# Designing a minibinder for an Acidilobus ASCH domain-containing protein

The target is an ASCH domain-containing protein from Acidilobus.

Target sequence: MARSLSMLTVKKKYLKLILSGRKTSTIRLGNLQVRGRYLKVVSSGRPVAVVRVEEVIHKKVKDLTDEDAELDGFSGLAELFRELRSIYGDFMLEDDITIIRFSLVRAIEGSEAGGNHGAPRGRISTRGVDVNRTSLQSQIKRAERR

Starting binder sequence: NPPPIPSFEDLEEMYRAVYGEEPTKEQMLSFFLMLFGPVEIPEGMTPEEALRYAMEKAAERRRAQQ

In silico complex, binder last:
């Protein structure tokens, strides 16, 4: 039974690459599924973007290419493998990996840089609509890293 | 290559992905405007009417920019 991925937890440096369009995939060890068409991107425990899942590719480690690594935001396979070993420890050429290719829908927290003036605490300022945001992310699911 | 304006079903799915719960129409409207707004909403609309209006206006703007 394949494990399901419900969010993309990423380090801050990889978030920058997603937001700039330099990173349009993520590579995870194991055989993973994505239930829906969208995933939140989480950094430092909070949602920061929404991506649309365009493709889920299952390969063996031995079949990864430099292009796979480049779409994930690395310079090539050597850098990708160093990062994978940092996260997962040792792995074998015959181990399963899952590539999730995605496109950015919108940054959620980009509003701080572009629109933080006068934003009320715990509210989204819209015409006549009041949404309580304080319960947002009360449950942080433990997700696969990267 | 900006993503297309979502359908109603897509927007619900995005909301569930972000917040982990089923949205009300008010929550969907606020979420849409946060992601794709702003849009001026005529007075007298229900939240569902306002959402459909906002989604249509955003789609019109997208088509006009192509």
């Amino acid at each position: 039974m394949a494990r399901s991925l419900s969010m993309l937890t990423v380090k801050k440096k990889y978030l920058k690459l997603i937001l700039s369009g330099r990173k349009t995939s993520t590579i995870r060890l194991g055989n993973l599924q994505v239930r829906g068409r969208y995933l939140k991107v989480v950094s430092s425990g909070r949602p920061v973007a929404v991506v649309r899942v365009e493709e889920v590719i299952h390969k063996k480690v031995k079949d990864l290419t430099d292009e796979d690594a480049e779409l994930d935001g690395f310079s090539g396979l050597a850098e990708l493998f160093r990062e994978l070993r940092s996260i997962y420890g040792d792995f074998m050429l015959e181990d399963d990996i899952t590539i999730i290719r995605f496109s950015l829908v919108r940054a959620i927290e980009g509003s701080e840089a572009g629109g933080n003036h006068g934003a009320p605490r715990g509210r989204i300022s819209t015409r006549g609509v009041d949404v309580n945001r304080t319960s947002l992310q009360s449950q942080i699911k433990r997700a696969e890293r990267r | 290559n900006p993503p297309p304006i979502p359908s109603f079903e897509d927007l619900e799915e995005m909301y569930r992905a972000v917040y982990g719960e089923e949205p009300t129409k008010e929550q969907m409207l606020s979420f849409f405007l946060m992601l794709f707004g702003p849009v001026e909403i005529p007075e007298g609309m229900t939240p569902e009417e306002a959402l459909r209006y906002a989604m249509e206006k955003a789609a019109e703007r997208r088509r006009a920019q192509q």

Every structure here is a computed model, and every effect on binding is a prediction drawn from those models, not a measurement.

## The binder's two helices

The first variant puts arginine in place of Leu35, in the binder's second helix, and is predicted to be harmful. Neither it nor the starting design settles into a reliable position on the target, so contacts cannot explain the result. The starting design remains the current lead.

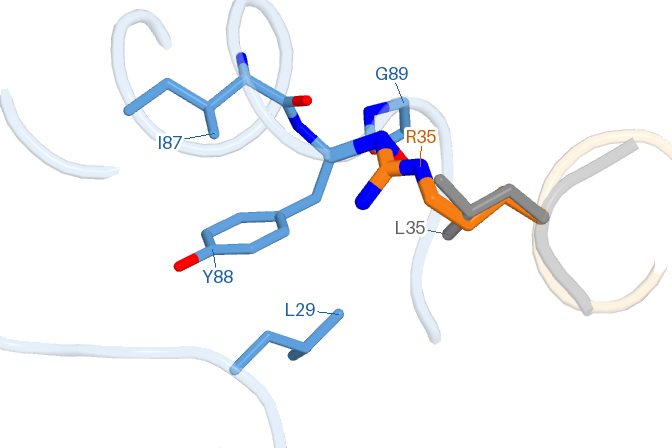
Arginine in place of binder Leu35, overlaid near target Leu29, Ile87, Tyr88 and Gly89, with the old side chain gray, the new one orange and target residues blue. The close-ups each come from a single predicted structure, whose polar contacts are dashed; the text counts only contacts that most of the models share.

Glutamate in place of Asp10, in the first helix, is expected to hurt. The swap keeps the negative charge and adds one carbon of reach, but the binder's placement stays too uncertain to show why that matters.

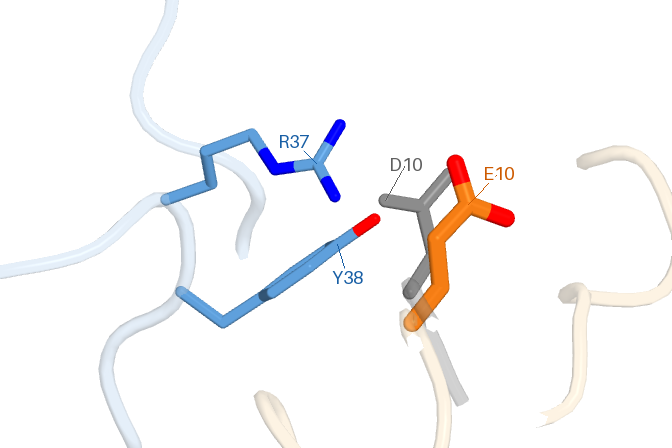
Glutamate in place of binder Asp10, with target Arg37 and Tyr38.

A variant with arginine in place of Glu13, aspartate in place of Leu33 and alanine in place of Leu35 underperforms in silico. It reverses a charge and removes two large hydrophobic side chains. No dependable complex emerges, and the loss cannot be assigned to any one swap.

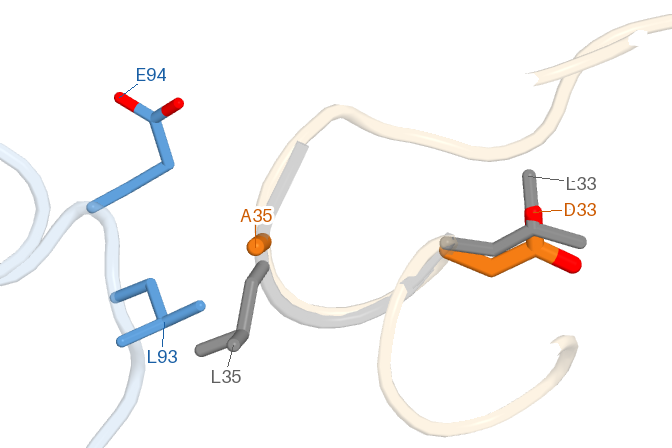
Aspartate and alanine in place of binder Leu33 and Leu35, overlaid near target Leu93 and Glu94.

Tyrosine in place of Leu33 is predicted to be harmless, but no better than the current lead. The new ring forms no lasting contact with the target, which may be why it adds nothing. Leucine stays.

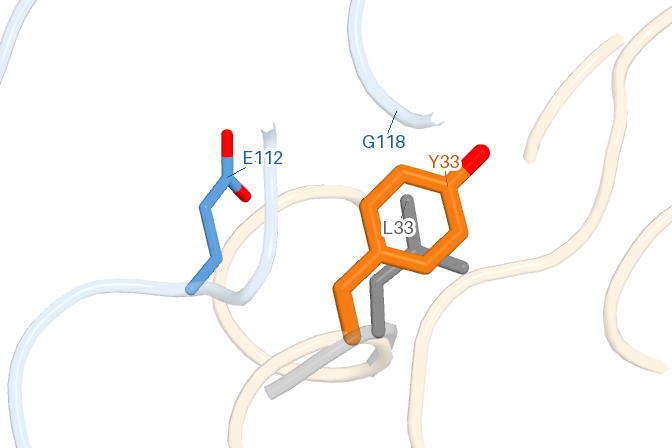
Tyrosine in place of binder Leu33, overlaid near target Glu112 and Gly118.

Combining glutamate in place of Asp10, phenylalanine in place of Tyr19 and glutamate in place of Ser30 is expected to hurt. The binding geometry is again unresolved. Since Glu10 is unfavorable by itself, this variant says little about the other two swaps.

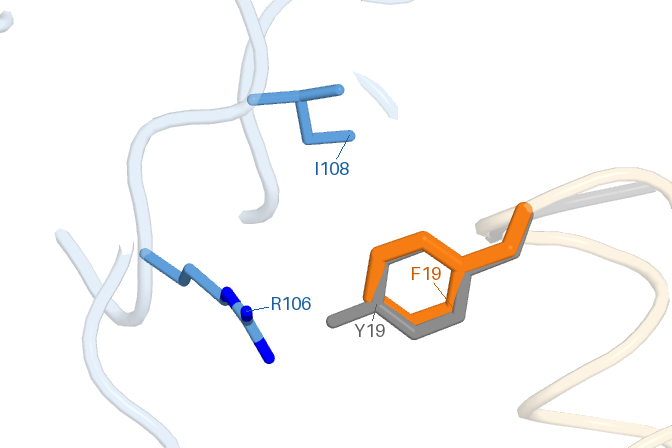
Phenylalanine in place of binder Tyr19, overlaid near target Arg106 and Ile108.

## Around the first helix

With valine in place of Pro4, isoleucine in place of Glu9 and tyrosine in place of Leu29, the binder performs about the same in silico. These swaps, in the opening loop and both helices, make it more hydrophobic overall without giving it a definite docking site. None is kept.

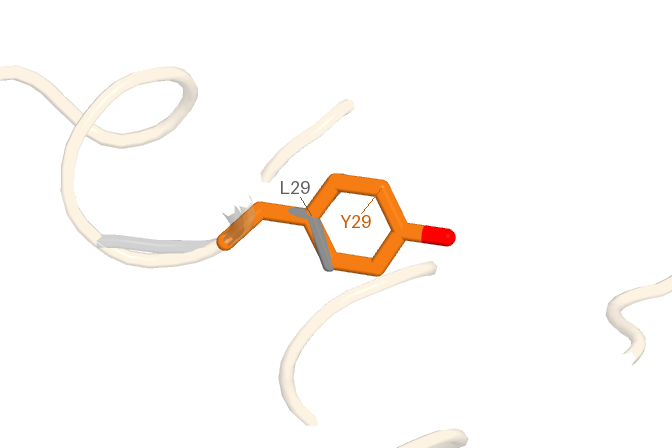
Tyrosine in place of binder Leu29, in an overlay with no target residue close enough to draw.

Aspartate in place of Glu9, serine in place of Asp10 and leucine in place of Pro42 are together predicted to be harmful. One acid is shortened, another is removed and a loop loses a rigid proline. The models offer no trustworthy interface from which to read a cause.

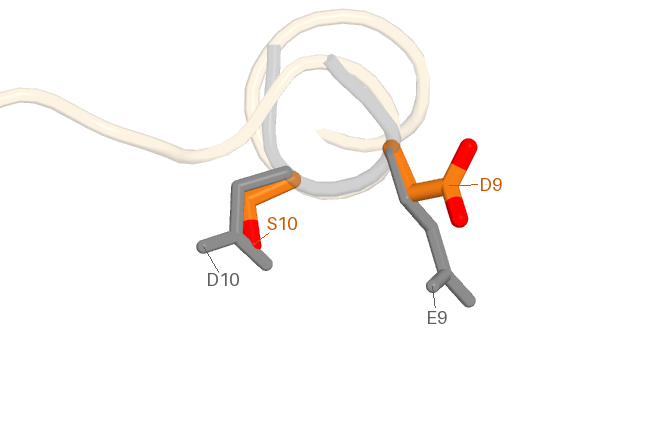
Aspartate and serine in place of binder Glu9 and Asp10, in an overlay with no target residue close enough to draw.

The next variant carries methionine in place of Glu13, phenylalanine in place of Glu26 and tyrosine in place of Leu35, and it underperforms in silico. Trading two acids for hydrophobic groups and enlarging position 35 still leaves the binder without a convincing placement. The starting design remains the current lead.

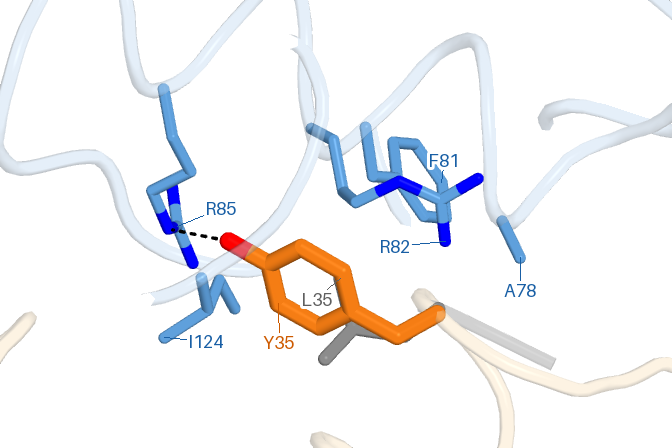
Tyrosine in place of binder Leu35, overlaid near target Ala78, Phe81, Arg82, Arg85 and Ile124.

Tryptophan in place of Val18, in the first helix, is predicted to be very helpful. With valine the binder has no well-defined position, but with tryptophan it docks against the target's strands. Trp18 lies against target Pro47, Val48, Ala49 and Val50 and the loop residue Ile108, while its backbone forms a hydrogen bond to target Lys40.

That patch is largely nonpolar. The broad indole ring probably covers much more of it than a short valine can, shielding it from water and anchoring the helix. This variant becomes the current lead.

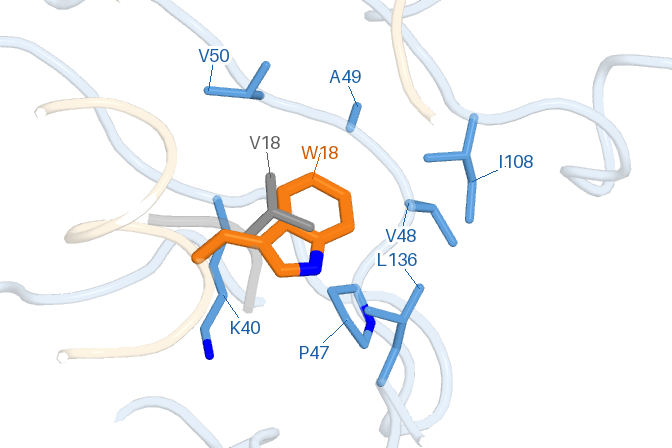
Tryptophan in place of binder Val18, with target Lys40, Pro47, Val48, Ala49, Val50 and Ile108.

Arginine in place of Asp10 is expected to hurt badly. In the current lead, Asp10 forms a salt bridge with target Arg37 and both hydrogen-bonds to and rests against target Tyr38. With arginine, the model loses its defined binding arrangement.

Repulsion from Arg37 is a plausible cause. Yet glutamate also underperforms at this position in the starting design, so aspartate's short reach may matter along with its charge. Asp10 stays.

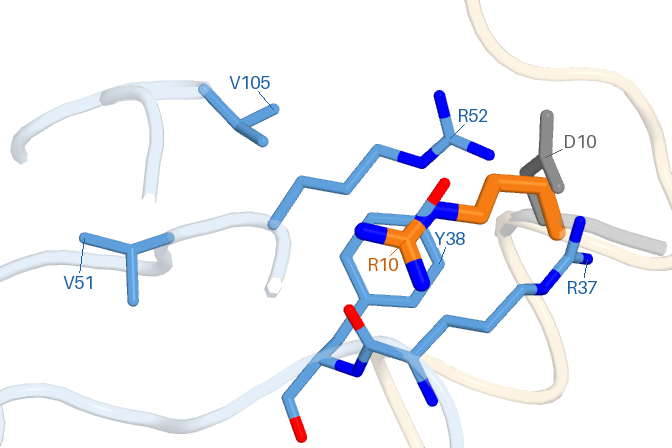
Arginine in place of binder Asp10, overlaid near target Arg37, Tyr38, Val51, Arg52 and Val105.

## The second helix and the loop beyond it

With methionine in place of Phe36, the binder underperforms by a wide margin in silico. Phe36 leans on target Arg106, whereas the methionine variant cannot be placed with confidence. A flat aromatic ring suits both the aliphatic stem and the charged head of an arginine, and a narrow, flexible methionine is probably a poor substitute despite being hydrophobic.

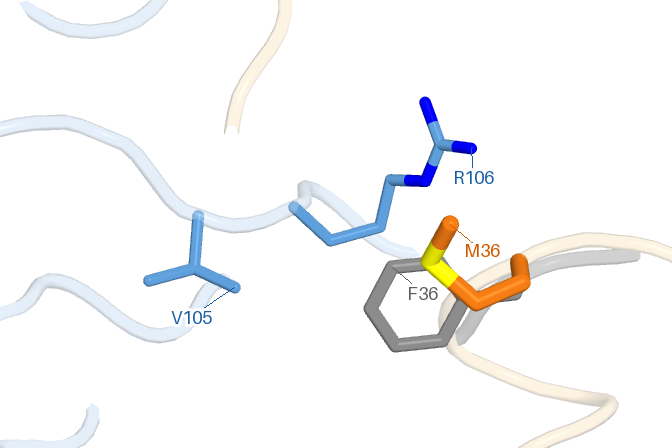
Methionine in place of binder Phe36, overlaid near target Val105 and Arg106.

Threonine in place of Pro3, glutamine in place of Leu33 and lysine in place of Leu35 are jointly predicted to be very harmful. In the current lead, Pro3 sits against target Leu104 and Val105, and Leu35 nestles against target Arg106 and makes a backbone hydrogen bond to it. Leu33 has no persistent partner.

The variant no longer docks reliably. Lost nonpolar contact at position 3 could contribute, as could a positive lysine beside Arg106, but the three swaps cannot be separated. All are discarded.

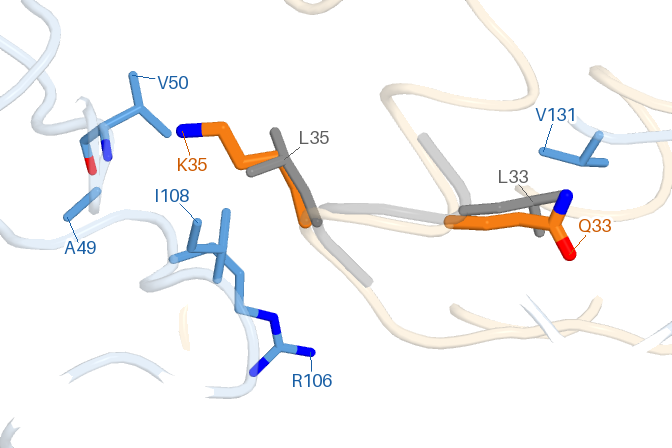
Glutamine and lysine in place of binder Leu33 and Leu35, overlaid near target Ala49, Val50, Arg106, Ile108 and Val131.

A variant with glutamate in place of Ser30, tryptophan in place of Phe36 and glutamine in place of Glu40 outperforms the current lead by a wide margin in silico. The binder shifts on the target, and Trp36 reaches target Val105 as well as the Arg106 that phenylalanine already touches. Ser30 only grazes target Val131, and Glu30 likewise just brushes target Leu136. Loop position 40 stays out of regular contact before and after.

The larger ring is a reasonable explanation, and it fits the poor showing of methionine at the same position. No variant tests Trp36 alone, however, so the gain belongs to the combination. All three swaps are carried into the current lead.

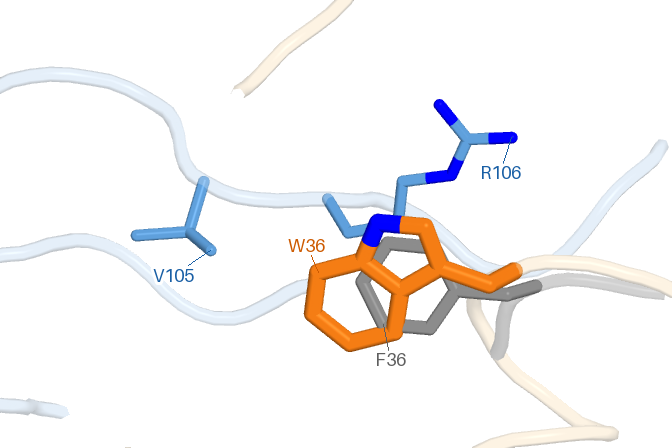
Tryptophan in place of binder Phe36, overlaid near target Val105 and Arg106.

## The first helix and its surroundings

Aspartate in place of Phe8 is expected to make little difference. The binder moves on the target, but neither side chain holds a contact with it. That probably explains why such a drastic chemical change is tolerated. With no predicted gain, Phe8 stays.

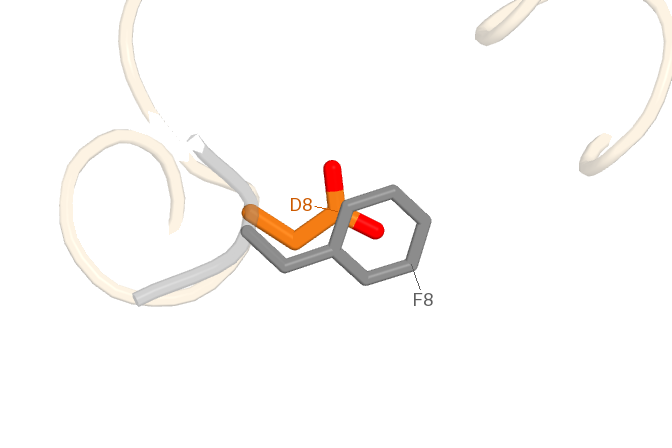
Aspartate in place of binder Phe8, with no target residue close enough to draw.

Phenylalanine in place of Trp18 is predicted to be very harmful. Phe18 keeps the backbone hydrogen bond to target Lys40 and the contacts with Pro47, Val50 and Ile108, and it also presses on Lys40. It no longer reaches target Val48 or Ala49, however. As the binder shifts, its Asp10 loses the hydrogen bond to target Tyr38, while its Glu13 comes against target Arg37 and hydrogen-bonds to that residue's backbone.

The new contacts do not make up for the loss. Taken with the valine of the starting design, this suggests that position 18 needs the full breadth of an indole, and that being hydrophobic or aromatic is not enough. Trp18 is retained.

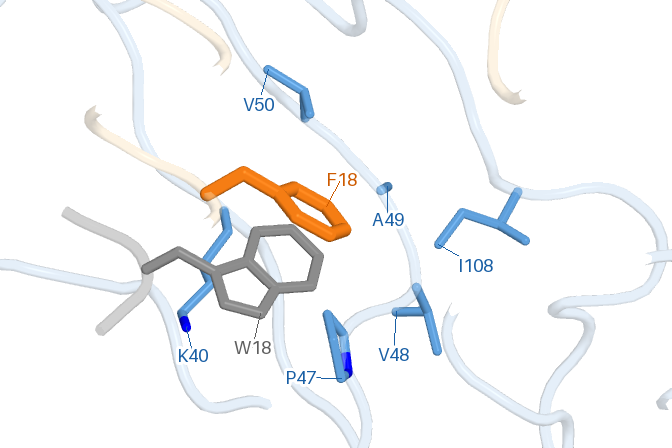
Phenylalanine in place of binder Trp18, with target Lys40, Pro47, Val48, Ala49, Val50 and Ile108.

Lysine in place of Ala17, glutamine in place of Leu29 and arginine in place of Pro38 are together expected to hurt severely. In the current lead, the small Ala17 tucks against target Tyr38 and Leu39, while binder Leu29 and Pro38 make no sustained contact. The variant has no credible docked position.

A long, positive lysine might crowd that close fit near target Arg37 and Lys40. The other swaps could instead disturb the binder's own fold, so the cause remains open, and none of the three is kept.

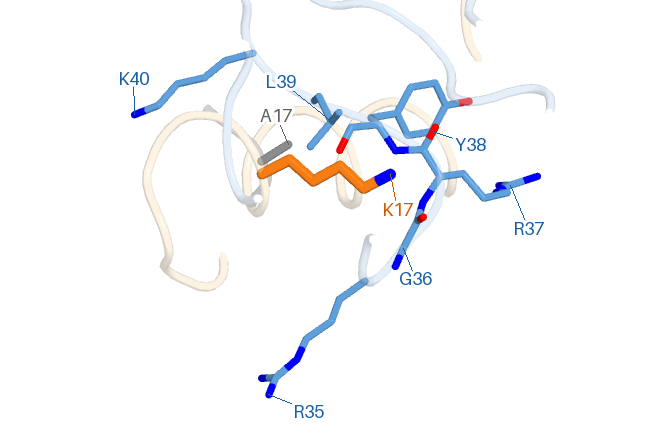
Lysine in place of binder Ala17, overlaid near target Arg37, Tyr38, Leu39 and Lys40.

## What the target wants from a binder

The best design overall has tryptophan in place of Val18, glutamate in place of Ser30, tryptophan in place of Phe36 and glutamine in place of Glu40. It far outperforms the starting design in silico, and its interface is predicted with confidence.

Final binder sequence: NPPPIPSFEDLEEMYRAWYGEEPTKEQMLEFFLMLWGPVQIPEGMTPEEALRYAMEKAAERRRAQQ

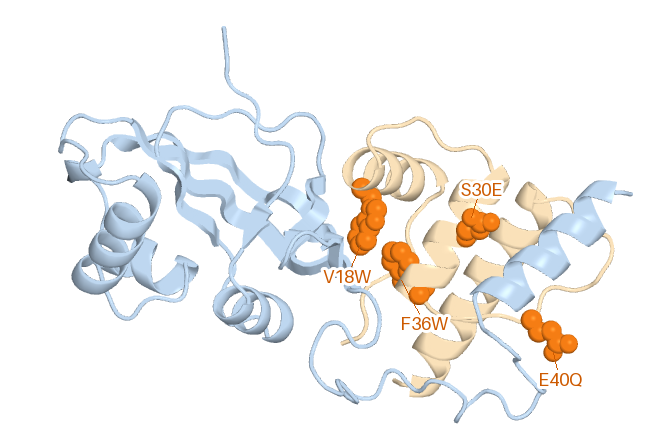
The whole final complex, with the target pale blue, the binder pale orange and the side chains that differ from the start shown as orange spheres.

The predictions favor a broad aromatic anchor at binder position 18, where tryptophan covers target Pro47 through Val50 and Ile108. They also favor an aromatic ring at position 36, against target Val105 and Arg106, although tryptophan's advantage over phenylalanine there is seen only alongside other swaps.

Nonpolar binder residues fill in around these rings. Pro3 meets target Val105, Met14 meets Tyr38, Val50 and Val105, and the small Ala17 fits against Tyr38 and Leu39. From the second helix, Met34 touches target Ile108, and Leu35 adds packing and a backbone hydrogen bond at Arg106. At the polar edge, the models favor acids: binder Asp10 and Glu13 both form salt bridges with target Arg37 and lie against Tyr38, to which Asp10 also hydrogen-bonds.

The predictions argue against smaller side chains at position 18, methionine at 36, and arginine or glutamate at 10. Leu35 is best left alone, since every variant replacing it underperforms. Positive charge at 13 or 17 also deserves caution, though that evidence comes only from combined swaps. Extra hydrophobic bulk brings no predicted benefit by itself, and appears to pay off where it is shaped to cover the target's nonpolar strand surface.